# Mutating a minibinder against an Actinomycetes carrier domain-containing protein

The target is a carrier domain-containing protein from Actinomycetes, or possibly one domain of it.

Target sequence: MTRSPEISQAIFEDVKAVVVVTLDIEDQADDLGPETGLYGNLPELDSLTVVKLIVALQKRFGIEIEIVGDTFDTLGRLAAFVESKVR

Starting binder sequence: PTVRIKFVLIERKGGKEKRREVVVEFTEDDVTEVAMSYLAQLAREKGIEVKESYTLEELVNPIIGKAAYLARMFAKKLGIDEVELKYEYEINN

All structures and outcomes here come from computational prediction, not from measurement.

## E33D

E33D produces essentially no change in predicted binding to the target. The mutation shortens an acidic side chain in the binder's first helix by one carbon and keeps its charge. Neither version of the binder is placed reliably on the target, so there are no contacts to interpret. The starting design remains the incumbent, the best design so far and the basis for the next candidate.

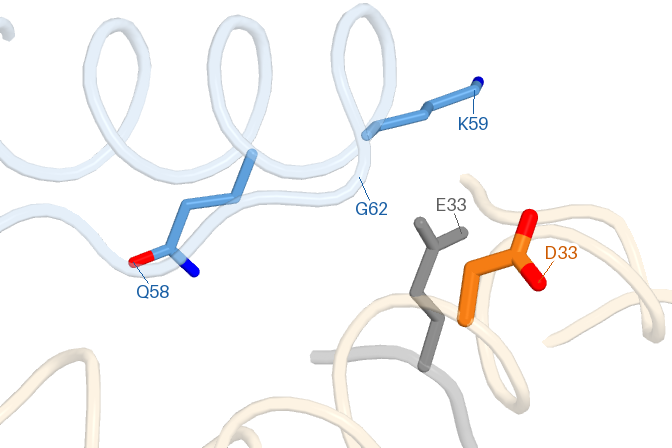
E33D is shown with the old side chain in gray, the new one in orange, and target residues Gln58, Lys59 and Gly62 in blue. These views use one predicted model apiece and draw its polar contacts as dashes; the description keeps to bonds found in a majority of the models.

## V24D

With V24D, binding to the target drops, according to the model. The binder's position is still uncertain, so contacts cannot explain the loss. Valine suits a beta strand much better than aspartate does, and the mutation may unsettle the binder's second strand or put a charge where a nonpolar surface is needed. Val24 stays.

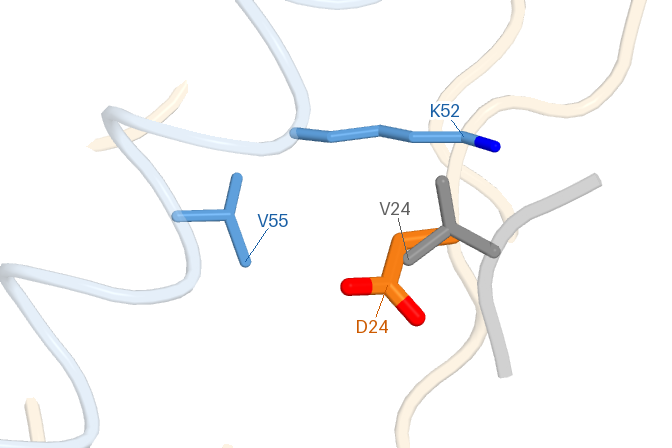
V24D is shown with target residues Lys52 and Val55.

## V22L

Predicted affinity after V22L stands about level with that of the incumbent. This mutation, also in the second strand, adds a little bulk while keeping the side chain hydrophobic. The model again settles on no dependable arrangement of the two proteins, and the mutation is set aside.

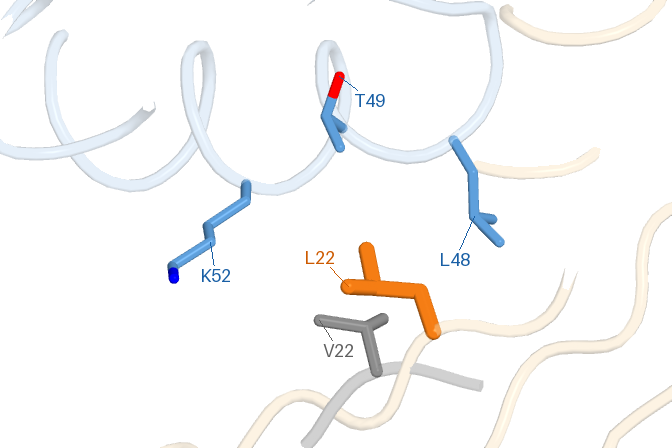
V22L appears alongside target residues Leu48, Thr49 and Lys52.

## K66L

Built from the incumbent, the K66L candidate is predicted to be the stronger binder. The complex now has a well-defined arrangement, in which Leu66, in the binder's second helix, rests against target Ile67. A plausible reading is that lysine's charge is costly to bury beside a hydrophobic residue, whereas leucine covers it readily. This candidate becomes the incumbent.

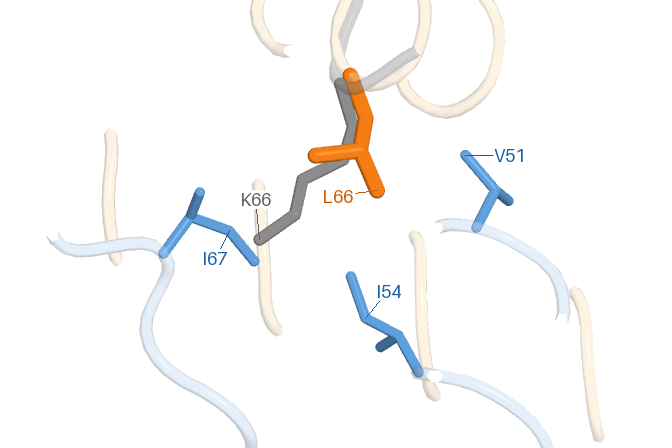
K66L is shown with target Val51, Ile54 and Ile67, with the old binder superimposed on the new pose.

## S37N

Against the incumbent, S37N is predicted to leave binding much the same. Ser37, in the binder's first helix, touches target Glu64. Asparagine keeps that contact and adds a hydrogen bond to target Gln58. Such a bond often just replaces one made with water, which may be why it brings no clear benefit. Ser37 is retained.

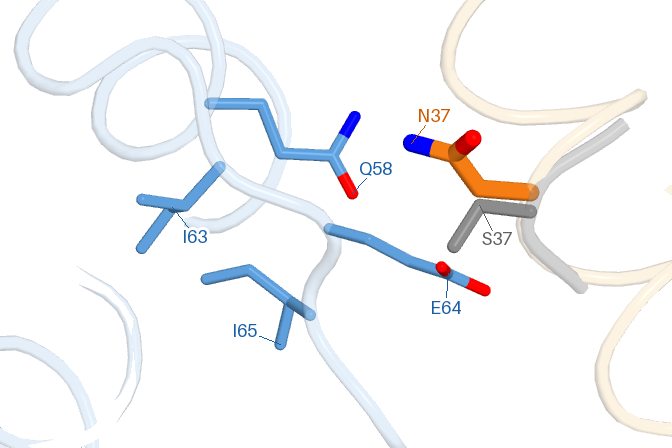
S37N is shown with target Gln58, Ile63, Glu64 and Ile65.

## S37L

The model says S37L weakens the interface with the target. Leucine lies against target Ile65 instead of Glu64. Further along the helix, binder Gln41 loses its contact with target Glu66 and its hydrogen bond to the backbone of target Ile67, while binder Arg44 loses its salt bridge to Glu66. Since asparagine is tolerated here, leucine's bulkier, nonpolar end may be what disturbs these neighbors. The incumbent stands.

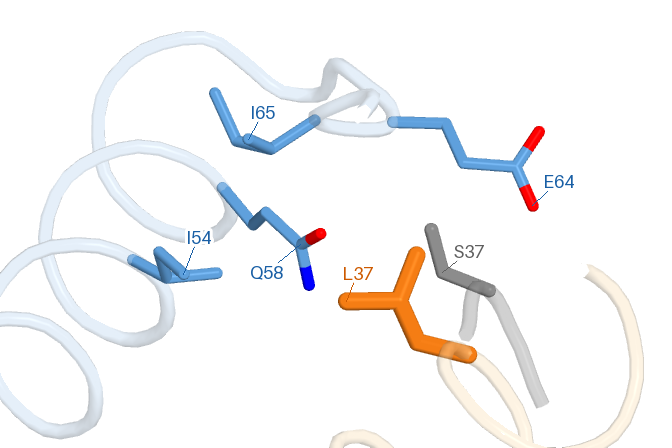
S37L appears with target Ile54, Gln58, Glu64 and Ile65.

## V34I

What V34I produces is practically unaltered binding in the model. Valine and isoleucine at this first-helix position both sit against target Ile54 and Val55. Both are branched and hydrophobic, and the extra carbon reaches no new partner. Val34 stays.

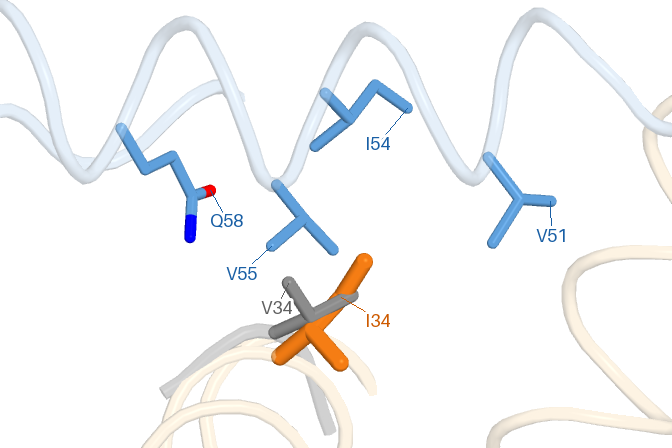
V34I is shown among target residues Val51, Ile54, Val55 and Gln58.

## L70F

When L70F is tried, predicted binding holds steady. Leu70, in the binder's second helix, contacts target Ser47 and Val50, and phenylalanine extends that reach to Ile54, Ile67 and Phe72. Binder Tyr38 also meets target Ile67, and binder Leu66 meets target Val51.

However, binder Phe74 loses touch with target Val50, and binder Lys77 gives up its hydrogen bond to the backbone of target Gly69. The gains and losses appear to cancel, which shows why a mutation must be judged along with its neighbors. Leu70 is kept.

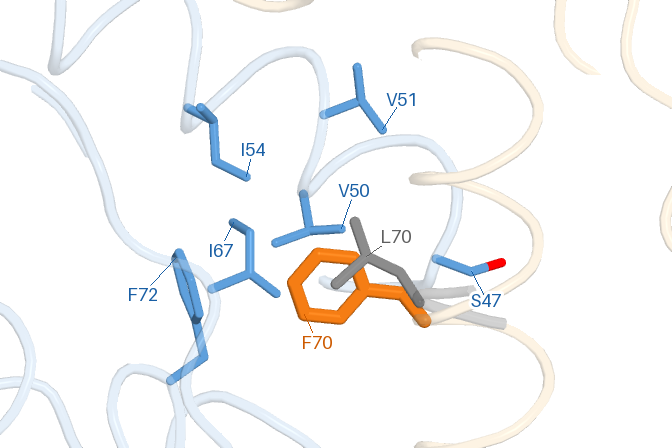
L70F is shown with target Ser47, Val50, Val51, Ile54, Ile67 and Phe72.

## D30I

Computed affinity after D30I falls below that of the incumbent. Asp30, in the binder's first helix, touches target Val55 and forms a salt bridge with target Lys59. Isoleucine preserves the first contact but cannot pair with a charge. Contacts from binder Ser37 to target Glu64 and from binder Leu78 to target Gly40 also disappear. The missing salt bridge is the likeliest cause of the decline, and Asp30 stays.

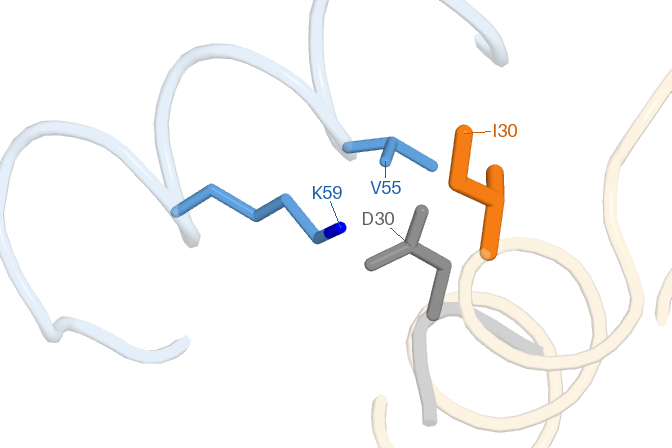
D30I appears beside target Val55 and Lys59.

## F7Q

Made from the incumbent, the F7Q candidate is by far the stronger binder in the prediction. Phe7, in the binder's first strand, contacts only target Leu48. Glutamine maintains that contact and hydrogen-bonds to target Asp46 and Ser47. Its amide probably satisfies polar groups that an aromatic ring leaves without a partner.

The surrounding sheet engages too: binder Ile5 meets target Leu48, binder Val22 meets target Asp46, and binder Arg20 hydrogen-bonds to target Tyr39. These gains seem to outweigh the contacts lost by binder Phe26, Ser37 and Gln41 with target Val55, Glu64 and Glu66, respectively. F7Q joins K66L in the incumbent.

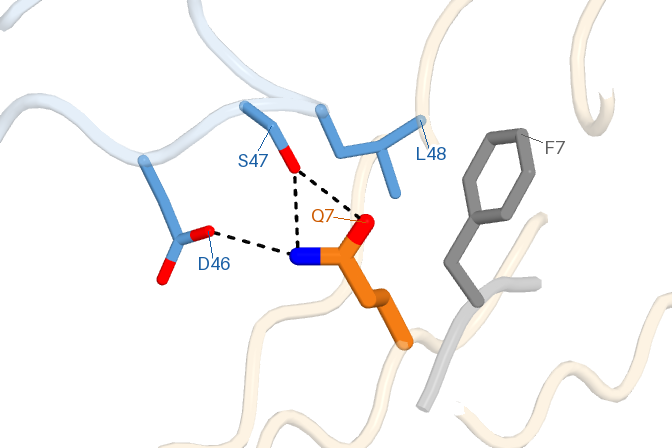
F7Q is shown with target Asp46, Ser47 and Leu48.

## Q7E

Compared with the incumbent, Q7E is expected to leave affinity about unchanged. Glutamate keeps the hydrogen bond to target Ser47 and the contact with Leu48 but, lacking a donor group, loses the bond to Asp46. The backbone of binder Ala67 also loses its bond to Ser47. In possible compensation, binder Ser37 hydrogen-bonds to target Gln58, and target Glu66 gains a contact with binder Gln41 and a salt bridge with binder Arg44. Gln7 is retained.

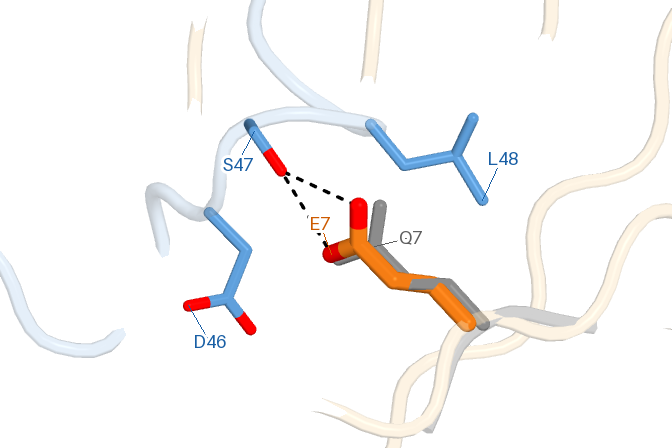
Q7E appears with target Asp46, Ser47 and Leu48.

## E33L

According to the model, E33L strengthens the interface. Glu33, in the binder's first helix, only grazes target Gln58 and Lys59, whereas leucine settles against both. These target residues have polar tips but hydrocarbon stems, which likely offer leucine a suitable surface.

Elsewhere, binder Arg44 switches its salt bridge from target Glu64 to Glu66, binder Gln41 regains contact with Glu66, and binder Met73 meets target Gly69. E33L is carried forward with K66L and F7Q.

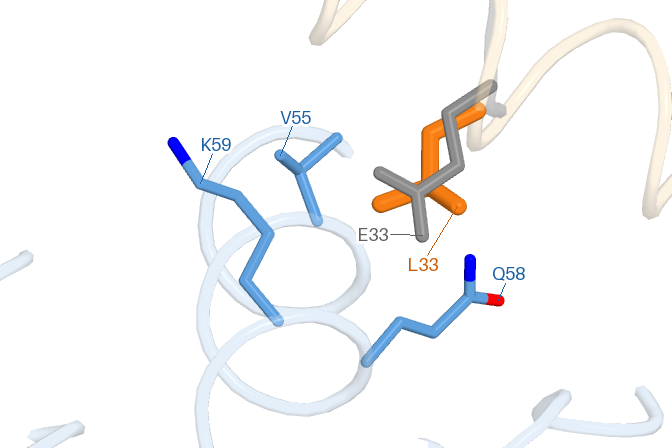
E33L is shown with target Val55, Gln58 and Lys59.

## A40R

A40R yields no appreciable change in modelled binding. Ala40, in the binder's first helix, has no consistent partner on the target, while arginine reaches target Glu64 to form a salt bridge. Binder Ser37 gains contacts with target Gln58 and Glu64, and binder Met73 parts from target Gly69. Restraining a long side chain and stripping away its water may cost as much as the charge pair returns. Ala40 stays.

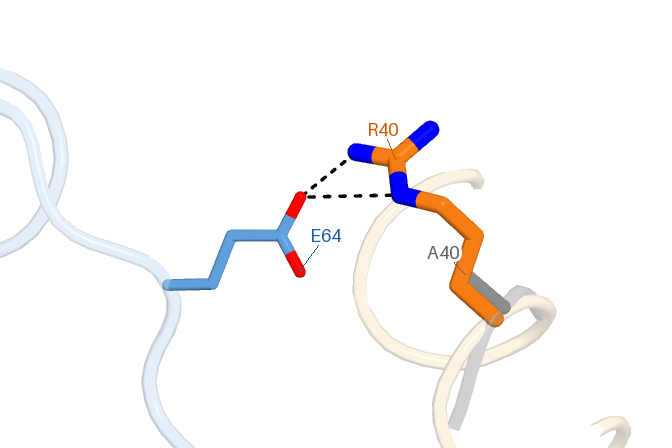
A40R appears beside target Glu64.

## I5M

With I5M, binding to the target holds steady in the model. Either hydrophobic side chain at this first-strand position leans on target Leu48, suggesting some freedom of shape. Binder Ser37 gains a hydrogen bond to target Gln58, while binder Met73 loses its contact with target Gly69. The incumbent keeps Ile5.

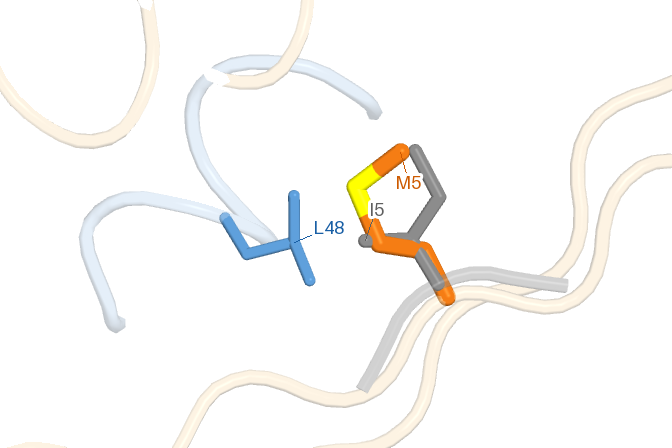
I5M is shown with target Leu48.

## L70Q

Predicted affinity after L70Q stands below that of the incumbent. Leu70 in the binder's second helix rests on target Val50, and glutamine touches both Val50 and Ser47, so lost contacts do not explain the result. More likely, the amide is partly buried without gaining a hydrogen bond to the target. That would fit the earlier tolerance of nonpolar phenylalanine here. Leu70 remains.

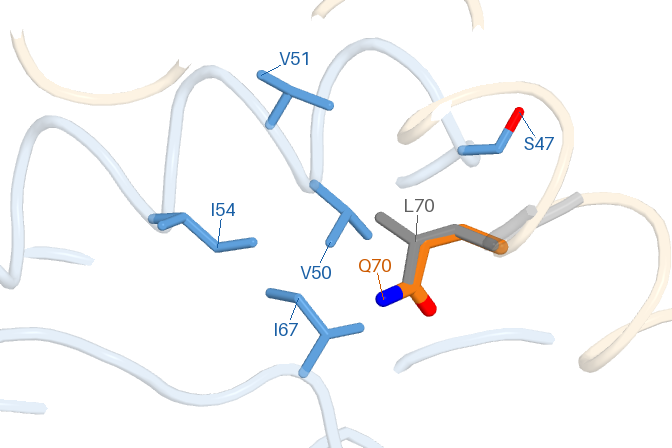
L70Q is shown among target residues Ser47, Val50, Val51, Ile54 and Ile67.

## Q7H

Derived from the incumbent, the Q7H candidate is predicted to be neither clearly stronger nor weaker. Histidine hydrogen-bonds to target Asp46 and lies against Asp46 and Leu48, but lacks glutamine's bond to Ser47. Binder Phe26 loses contact with target Leu48, and the backbone of binder Ala67 no longer bonds to Ser47. Taken with Q7E, this suggests that a polar side chain bonding to either Asp46 or Ser47 can suffice. Gln7 stays.

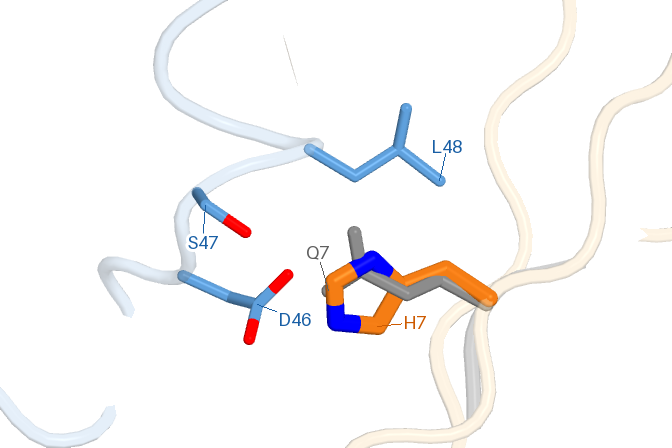
Q7H appears with target Asp46, Ser47 and Leu48.

## I63V

Against the incumbent, I63V is predicted to make little difference to binding. Both side chains, in the binder's second helix, merely brush target Val51, so removing a carbon probably sacrifices little. Binder Met73 loses its contact with target Gly69 at no evident cost. The mutation is not adopted.

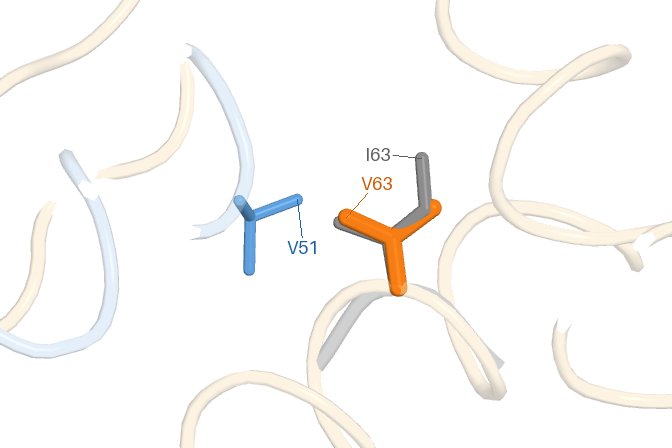
I63V is shown beside target Val51.

## The final design: F7Q/E33L/K66L

The best design overall carries F7Q/E33L/K66L. It is predicted to bind far better than the starting design, and its interface is modelled with confidence.

Final binder sequence: PTVRIKQVLIERKGGKEKRREVVVEFTEDDVTLVAMSYLAQLAREKGIEVKESYTLEELVNPIIGLAAYLARMFAKKLGIDEVELKYEYEINN

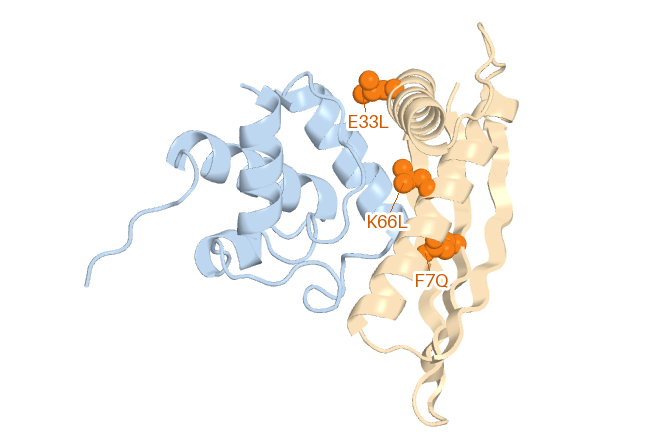
The final complex is shown with the target in pale blue, the binder in pale orange, and the F7Q/E33L/K66L side chains as orange spheres.

## What this target wants from a binder

The predictions favor hydrophobic cover for target Leu48, Val50, Val51, Val55 and Ile67. The binder's sheet surrounds Leu48 with Ile5, Val22, Val24 and Phe26, while its helices bring Val34, Leu66, Tyr69, Leu70 and Phe74 to the rest of the patch. Leucine is preferred to lysine at binder position 66, and position 70 accepts leucine or phenylalanine. At position 33, leucine suits target Gln58 and Lys59 better than glutamate does.

Around that patch, the predictions favor matched polar groups. Binder position 7 does well with glutamine, glutamate or histidine, each able to hydrogen-bond to target Asp46 or Ser47, and position 30 favors an aspartate facing target Lys59. In the final model, binder Arg20, Arg44 and Lys77 also pair with target Asp46, Glu66 and Asp73, respectively, and binder Gln41 bonds to the backbone of target Ile67, though no candidate isolates these contributions.

The choices to avoid in the binder, according to the predictions, are aspartate at 24, lysine at 66 and glutamine at 70, where nonpolar side chains do better, and phenylalanine at 7, isoleucine at 30 and leucine at 37, where polar ones do better. Conservative hydrophobic swaps, or an added polar contact from position 37 or 40, leave predicted affinity about where it is.